Engineer: The target is an ADF-H domain-containing protein from Neoptera.

Target sequence: MTSNNMCDIKDDVKDALKEFRFRKNPKNAALLLKVDREKQKICVDELIENVQIEELQDIIPEHEPRYIIYTYKMEHSDGRISYPMCFIFYTPSNIQMELQVLYAGMKLVLQREAGLTRVYEVRELEELTEDWLKEKLSR

Starting minibinder: NRPLNPAERVETRRRIAAIEAKIIVLVDEFFRRLRDGTLSEAIARRLVDRIFRLQRIADRLYQMLAQ

Here is the predicted structure of the unmutated complex.
Amino acid sequence: MTSNNMCDIKDDVKDALKEFRFRKNPKNAALLLKVDREKQKICVDELIENVQIEELQDIIPEHEPRYIIYTYKMEHSDGRISYPMCFIFYTPSNIQMELQVLYAGMKLVLQREAGLTRVYEVRELEELTEDWLKEKLSR
Amino acid sequence: NRPLNPAERVETRRRIAAIEAKIIVLVDEFFRRLRDGTLSEAIARRLVDRIFRLQRIADRLYQMLAQ
Repeated sequence: MTSNNMCDIKDDVKDALKEFRFRKNPKNAALLLKVDREKQKICVDELIENVQIEELQDIIPEHEPRYIIYTYKMEHSDGRISYPMCFIFYTPSNIQMELQVLYAGMKLVLQREAGLTRVYEVRELEELTEDWLKEKLSR
Repeated sequence: NRPLNPAERVETRRRIAAIEAKIIVLVDEFFRRLRDGTLSEAIARRLVDRIFRLQRIADRLYQMLAQ
């Protein structure tokens, strides 16, 4: 069955997820993942260190979906620093239906492999702002 | 909204896995029909709507786990 091939997360992707999650000096960082349309497999797009979430607006192609795993250096009002990690699905609505279906179909498998429960969705890159992320994380 | 106890967390993850399996079946049907030339616009819309509806349910279940 071809569905089992789409469900399989490649070992290099699993390794990238593990390495990103357990980095020794966490900072604002993004792991971008995409789907290889021909193979219908998730692959690593880019690991970006020291990146503010707004900068992703200029990095991610507007016409293509992405899975984004983002570590945010969060300074709390009491002086504590934490590094919440979240899964953001960028799913633009003005793309081919096949592309929408492909990314939607593999999203939950990737979320499970990443082990993340903070899951958010955006339809426009302009939504990726620090204020938006703080609001999502405060819930 | 209280945090889920361990048994409730296990059940919630089982429900998410069941939704994941359903979405995979629908995605396979979409691409099978596309290859076979049997994917009408009406069928495509129905499949897409079902997939995204299931994703919204799974997202709510993930929110319950995040507390």

Analyst: All structures and outcomes here are computed, not measured in an experiment.

Engineer: What does F31I, in the binder's first helix, do?

Analyst: It makes binding less likely, by the model. Phenylalanine rests against target E98, V101 and L102, while isoleucine loses V101, probably for lack of reach.

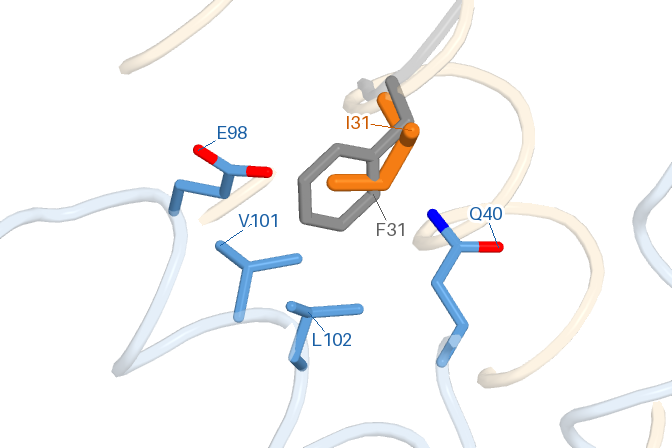
F31I near target E98, V101 and L102, with the old side chain gray, the new orange and target residues blue. Throughout, dashed lines are the polar contacts of just the one model drawn; some don't hold up in repeat predictions, and the text doesn't count them.

Engineer: And I24T, on the same helix?

Analyst: The model finds this design far more likely to bind, so it becomes the baseline. Isoleucine lies against target C7, whereas the smaller, polar threonine only grazes target L108. Elsewhere some contacts go, but binder V27, A44 and F52 gain target G105, T91 or M97, which suggests that both helices settle differently.

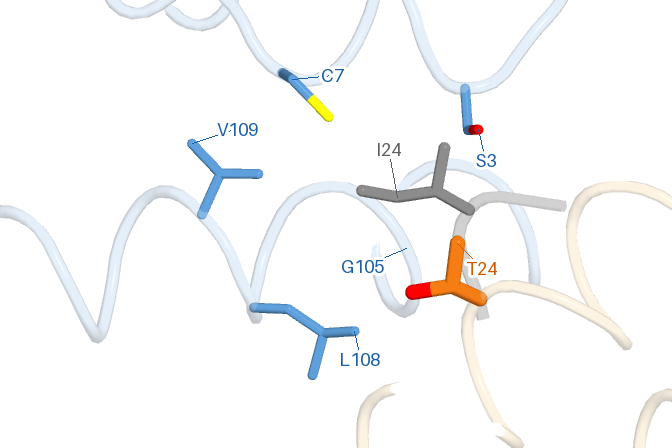
I24T with target C7, G105 and L108.

Engineer: With T24 in place, what about Q55L in the second helix?

Analyst: Predicted binding is about as likely, and the baseline stays. Glutamine touches target F89 and K107 and hydrogen-bonds to E121. Leucine meets target A104, K107 and L108, so nonpolar contact may offset the lost bond.

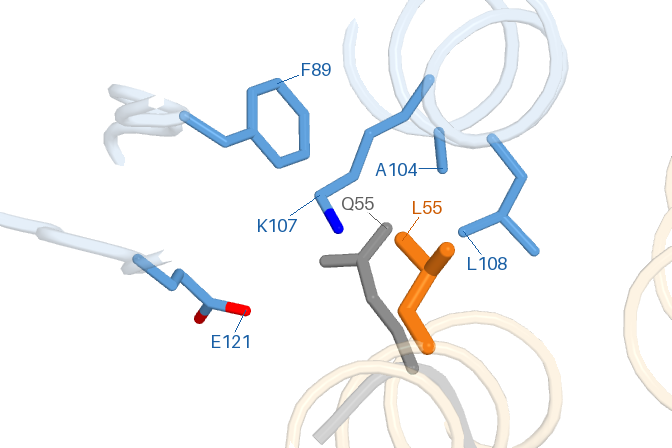
Q55L among target F89, A104, K107, L108 and E121.

Engineer: What if L34K puts a positive charge on the first helix?

Analyst: The model sees little difference, so leucine stays. Both side chains lie against target E98, and lysine adds a salt bridge. Such pairs compete with water, which may explain the lack of gain.

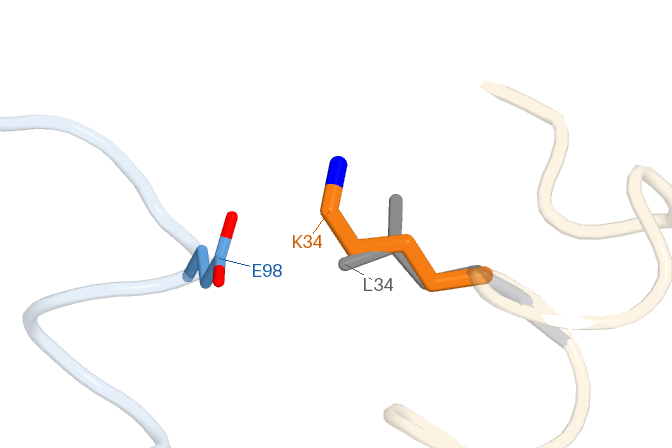
L34K beside target E98.

Engineer: How does F52L fare in the second helix?

Analyst: It is less likely to bind, by the model. The ring sits against target F89, T91, Q100 and A104, while leucine only skims the last two. It appears too small to fill that space.

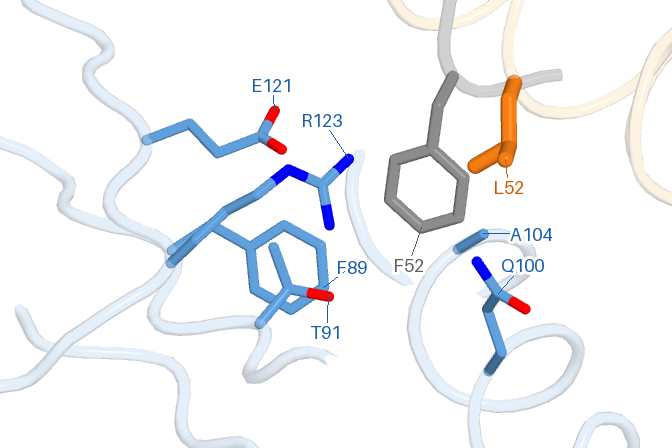
F52L with target F89, T91, Q100 and A104.

Engineer: And F30E, in the first helix?

Analyst: The predicted chance of binding falls. Phenylalanine covers target M97, E98 and V101. Glutamate keeps V101 and hydrogen-bonds to the target's G105 backbone, but binder V27 and I51 lose target V101, and binder V48 loses target M97. Removing the ring seems to unsettle a whole nonpolar cluster.

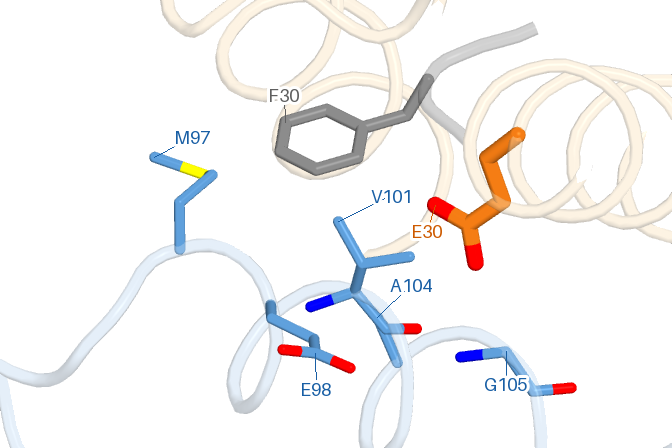
F30E with target M97, E98, V101 and G105.

Engineer: What comes of R56N, in the second helix?

Analyst: Binding becomes far less likely in the model. Arginine forms a salt bridge with target E121, despite the target's positive R123 nearby, and asparagine holds no stable contact. Binder A44, F52 and Q55 each lose a contact too, so the bridge may help position this helix.

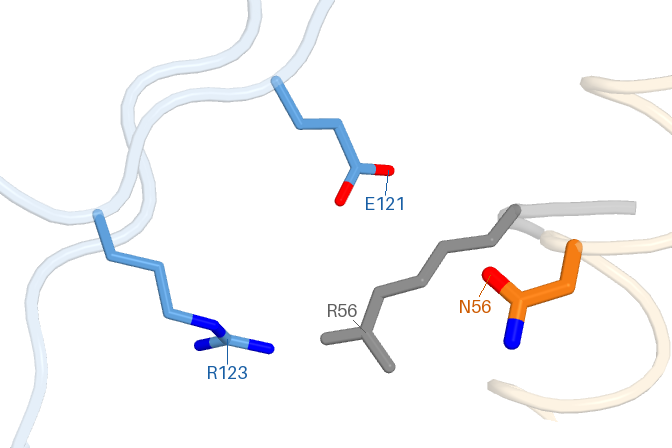
R56N near target E121 and R123.

Engineer: The next step reverses a charge in the first helix with R35E. What happens?

Analyst: The model makes this design much less likely to bind. Neither side chain has a lasting target contact in this comparison, so direct contacts don't explain the drop.

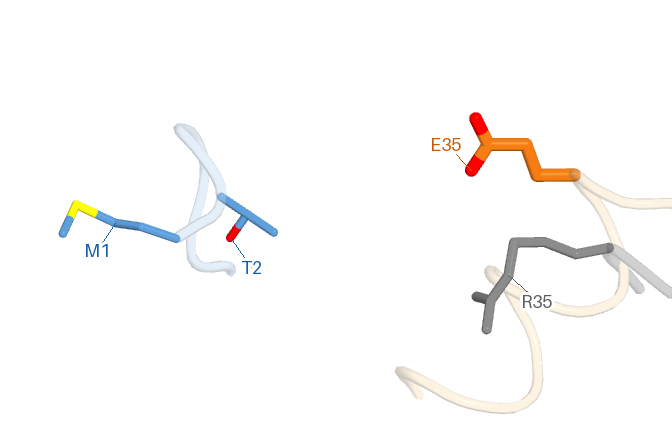
R35E with target M1 and T2.

Engineer: Back at binder position 55, what about Q55R?

Analyst: The predicted likelihood of binding drops sharply. The binder cannot be placed reliably on the target, so its new contacts are unknown. Arginine may fit poorly where glutamine sits, beside the target's positive K107, but that is conjecture.

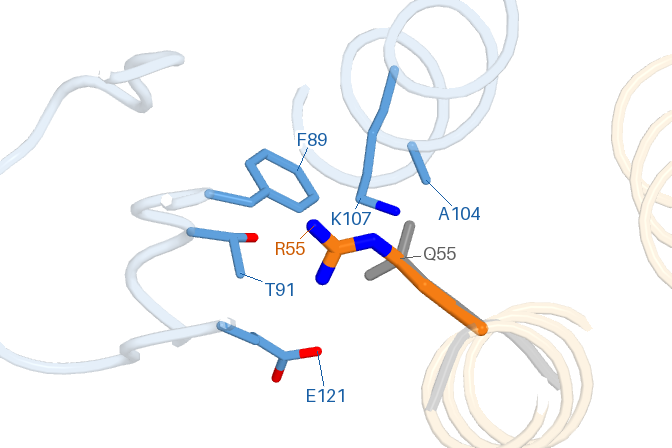
Q55R laid onto the earlier design's pose, with target F89, K107 and E121.

Engineer: What does Q63N do, near the end of the second helix?

Analyst: It makes binding more likely, by the model, and joins T24 in the baseline. Glutamine leans on target Y120, while asparagine hydrogen-bonds to the backbone of target V119. Being one carbon shorter probably puts the amide at a suitable distance.

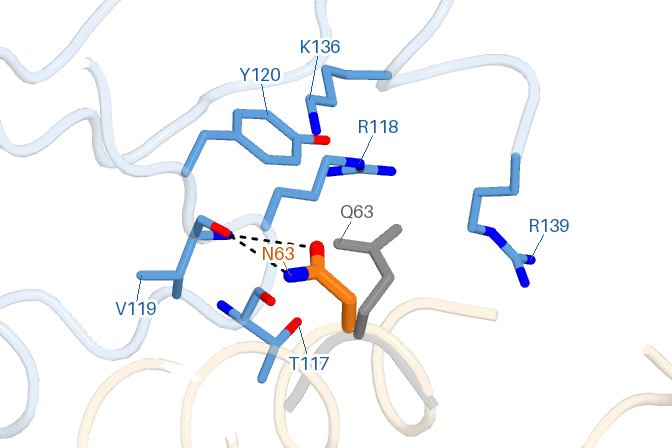
Q63N beside target V119 and Y120.

Engineer: And Y62L, next door?

Analyst: The prediction hardly moves, and tyrosine stays. Both residues contact target Q111, T117 and V119, suggesting that this patch needs neither the ring nor its hydroxyl.

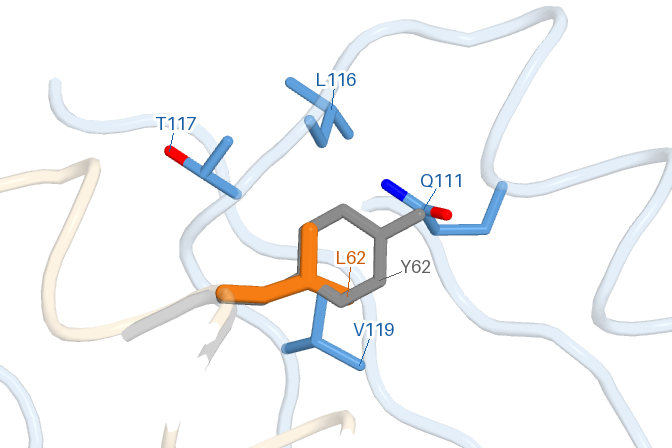
Y62L with target Q111, T117 and V119.

Engineer: How does L34R compare with the baseline?

Analyst: It is about equally likely to bind, by the model, and is not kept. Arginine trades leucine's packing against target E98 for a salt bridge. As with lysine, pairing that charge brings no evident advantage.

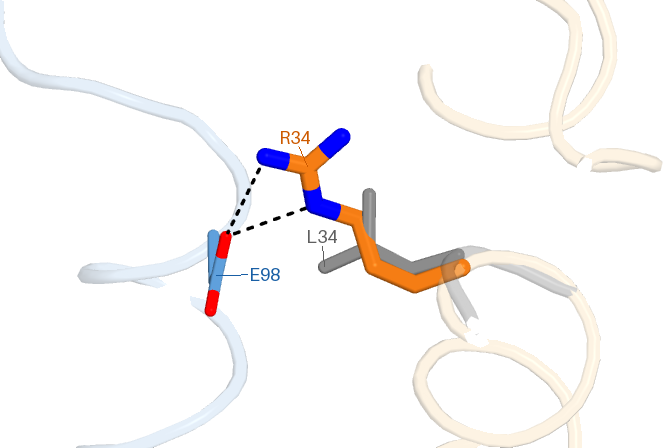
L34R beside target E98.

Engineer: What about F30G?

Analyst: The model rates binding as less likely. Glycine gives up the ring's contacts with target M97 and E98 and scarcely reaches V101. Binder V27, V48 and I51 lose the same contacts as with glutamate, pointing to the missing ring as the shared cause.

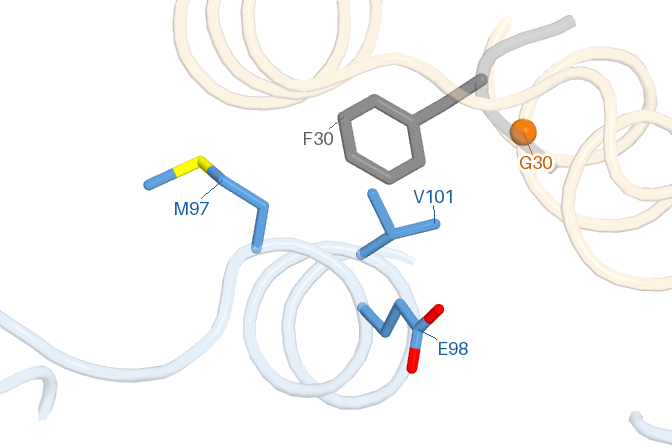
F30G with target M97, E98 and V101.

Engineer: And N63F, in the second helix?

Analyst: That lowers the modelled chance of binding. Phenylalanine rests on target R139, but its ring cannot make asparagine's hydrogen bond to target V119. Binder Q55 also loses its bond to target E121, and both losses may contribute.

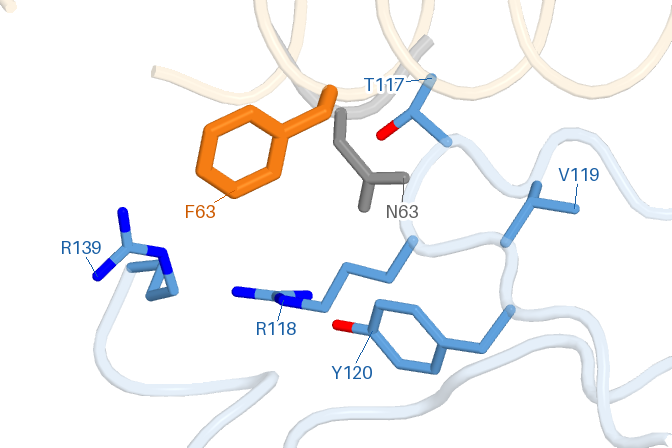
N63F with target V119, Y120 and R139.

Engineer: What happens with D28Q, in the first helix?

Analyst: Binding is predicted to be about as likely, so aspartate stays. Its hydrogen bond to target S3 gives way to a faint touch from glutamine, which suggests that the bond contributes little.

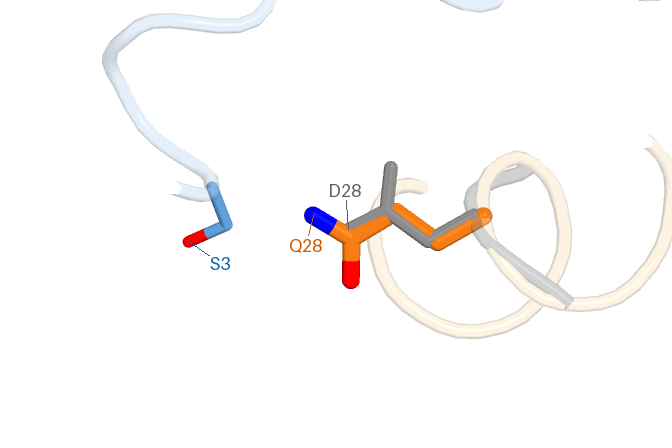
D28Q beside target S3.

Engineer: How about F52H?

Analyst: By the model, this design is less likely to bind. Histidine hydrogen-bonds to target Q100 but gives up the packing across target F89, T91, Q100 and A104. Together with the leucine step, this implies a need for broad nonpolar coverage.

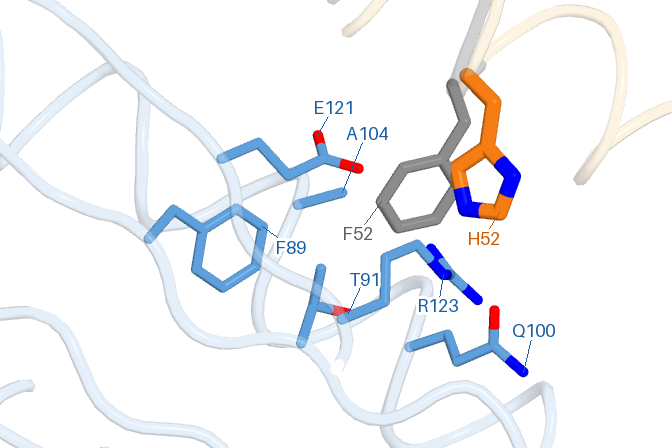
F52H among target F89, T91, Q100 and A104.

Engineer: What does D28N do?

Analyst: It leaves the prediction essentially level, and the baseline stands. Asparagine loses the bond to target S3 and just brushes target T2. As with glutamine, the negative charge looks dispensable.

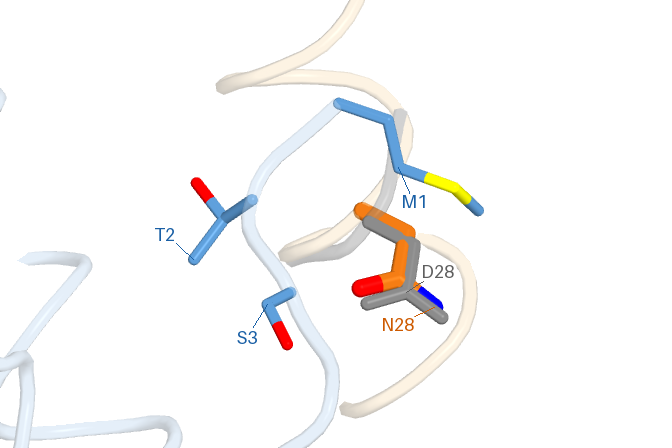
D28N with target M1, T2 and S3.

Engineer: And V48L, in the second helix?

Analyst: The modelled chance of binding is much the same, so valine stays. Valine touches target M97, and leucine extends to target Q100 and V101 as well. There seems to be room for a larger side chain but little reward.

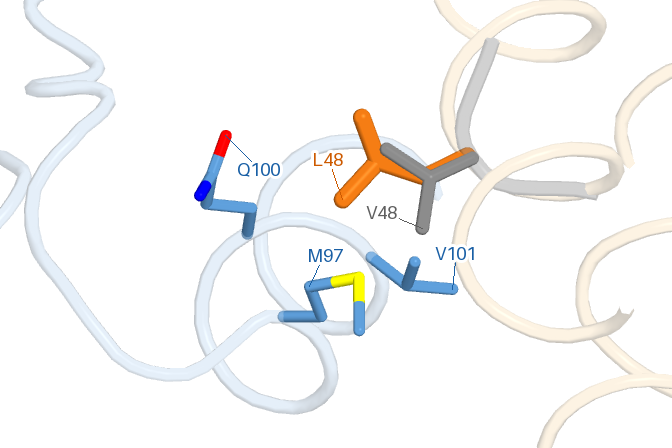
V48L with target M97, Q100 and V101.

Engineer: Which design is best overall?

Analyst: The one carrying I24T and Q63N, which the model finds far more likely to bind than the start.

Final sequence: NRPLNPAERVETRRRIAAIEAKITVLVDEFFRRLRDGTLSEAIARRLVDRIFRLQRIADRLYNMLAQ

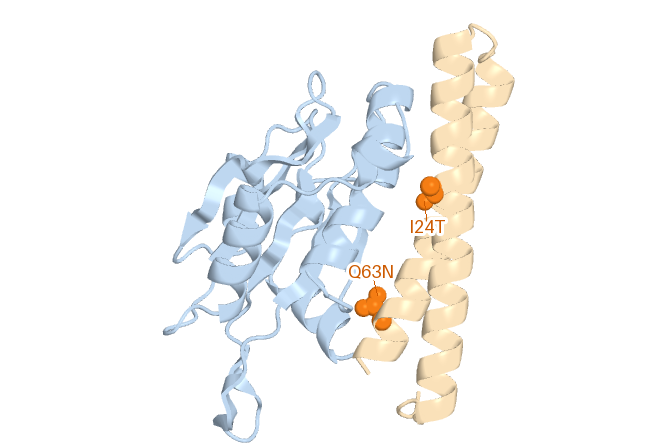
The final complex, with the target pale blue, the binder pale orange and the side chains changed by I24T and Q63N as orange spheres.

Engineer: So what does this target want from a binder?

Analyst: The predictions favor large nonpolar rings at binder positions 30 and 31, over the target helix bearing M97, V101 and L102, and at binder position 52, against target F89, T91, Q100 and A104. Around that core they favor binder R56 paired with target E121, a short amide at 63 for the target's V119 backbone, and threonine over isoleucine at 24. They also favor keeping binder R35, which hydrogen-bonds to the target's M1 backbone in the final design.

Binder positions 28, 34, 48 and 62 tolerate the edits tried, and 55 accepts glutamine or leucine. The predictions argue against smaller or polar replacements for the three phenylalanines, and against glutamate at 35, arginine at 55, asparagine at 56 and phenylalanine at 63.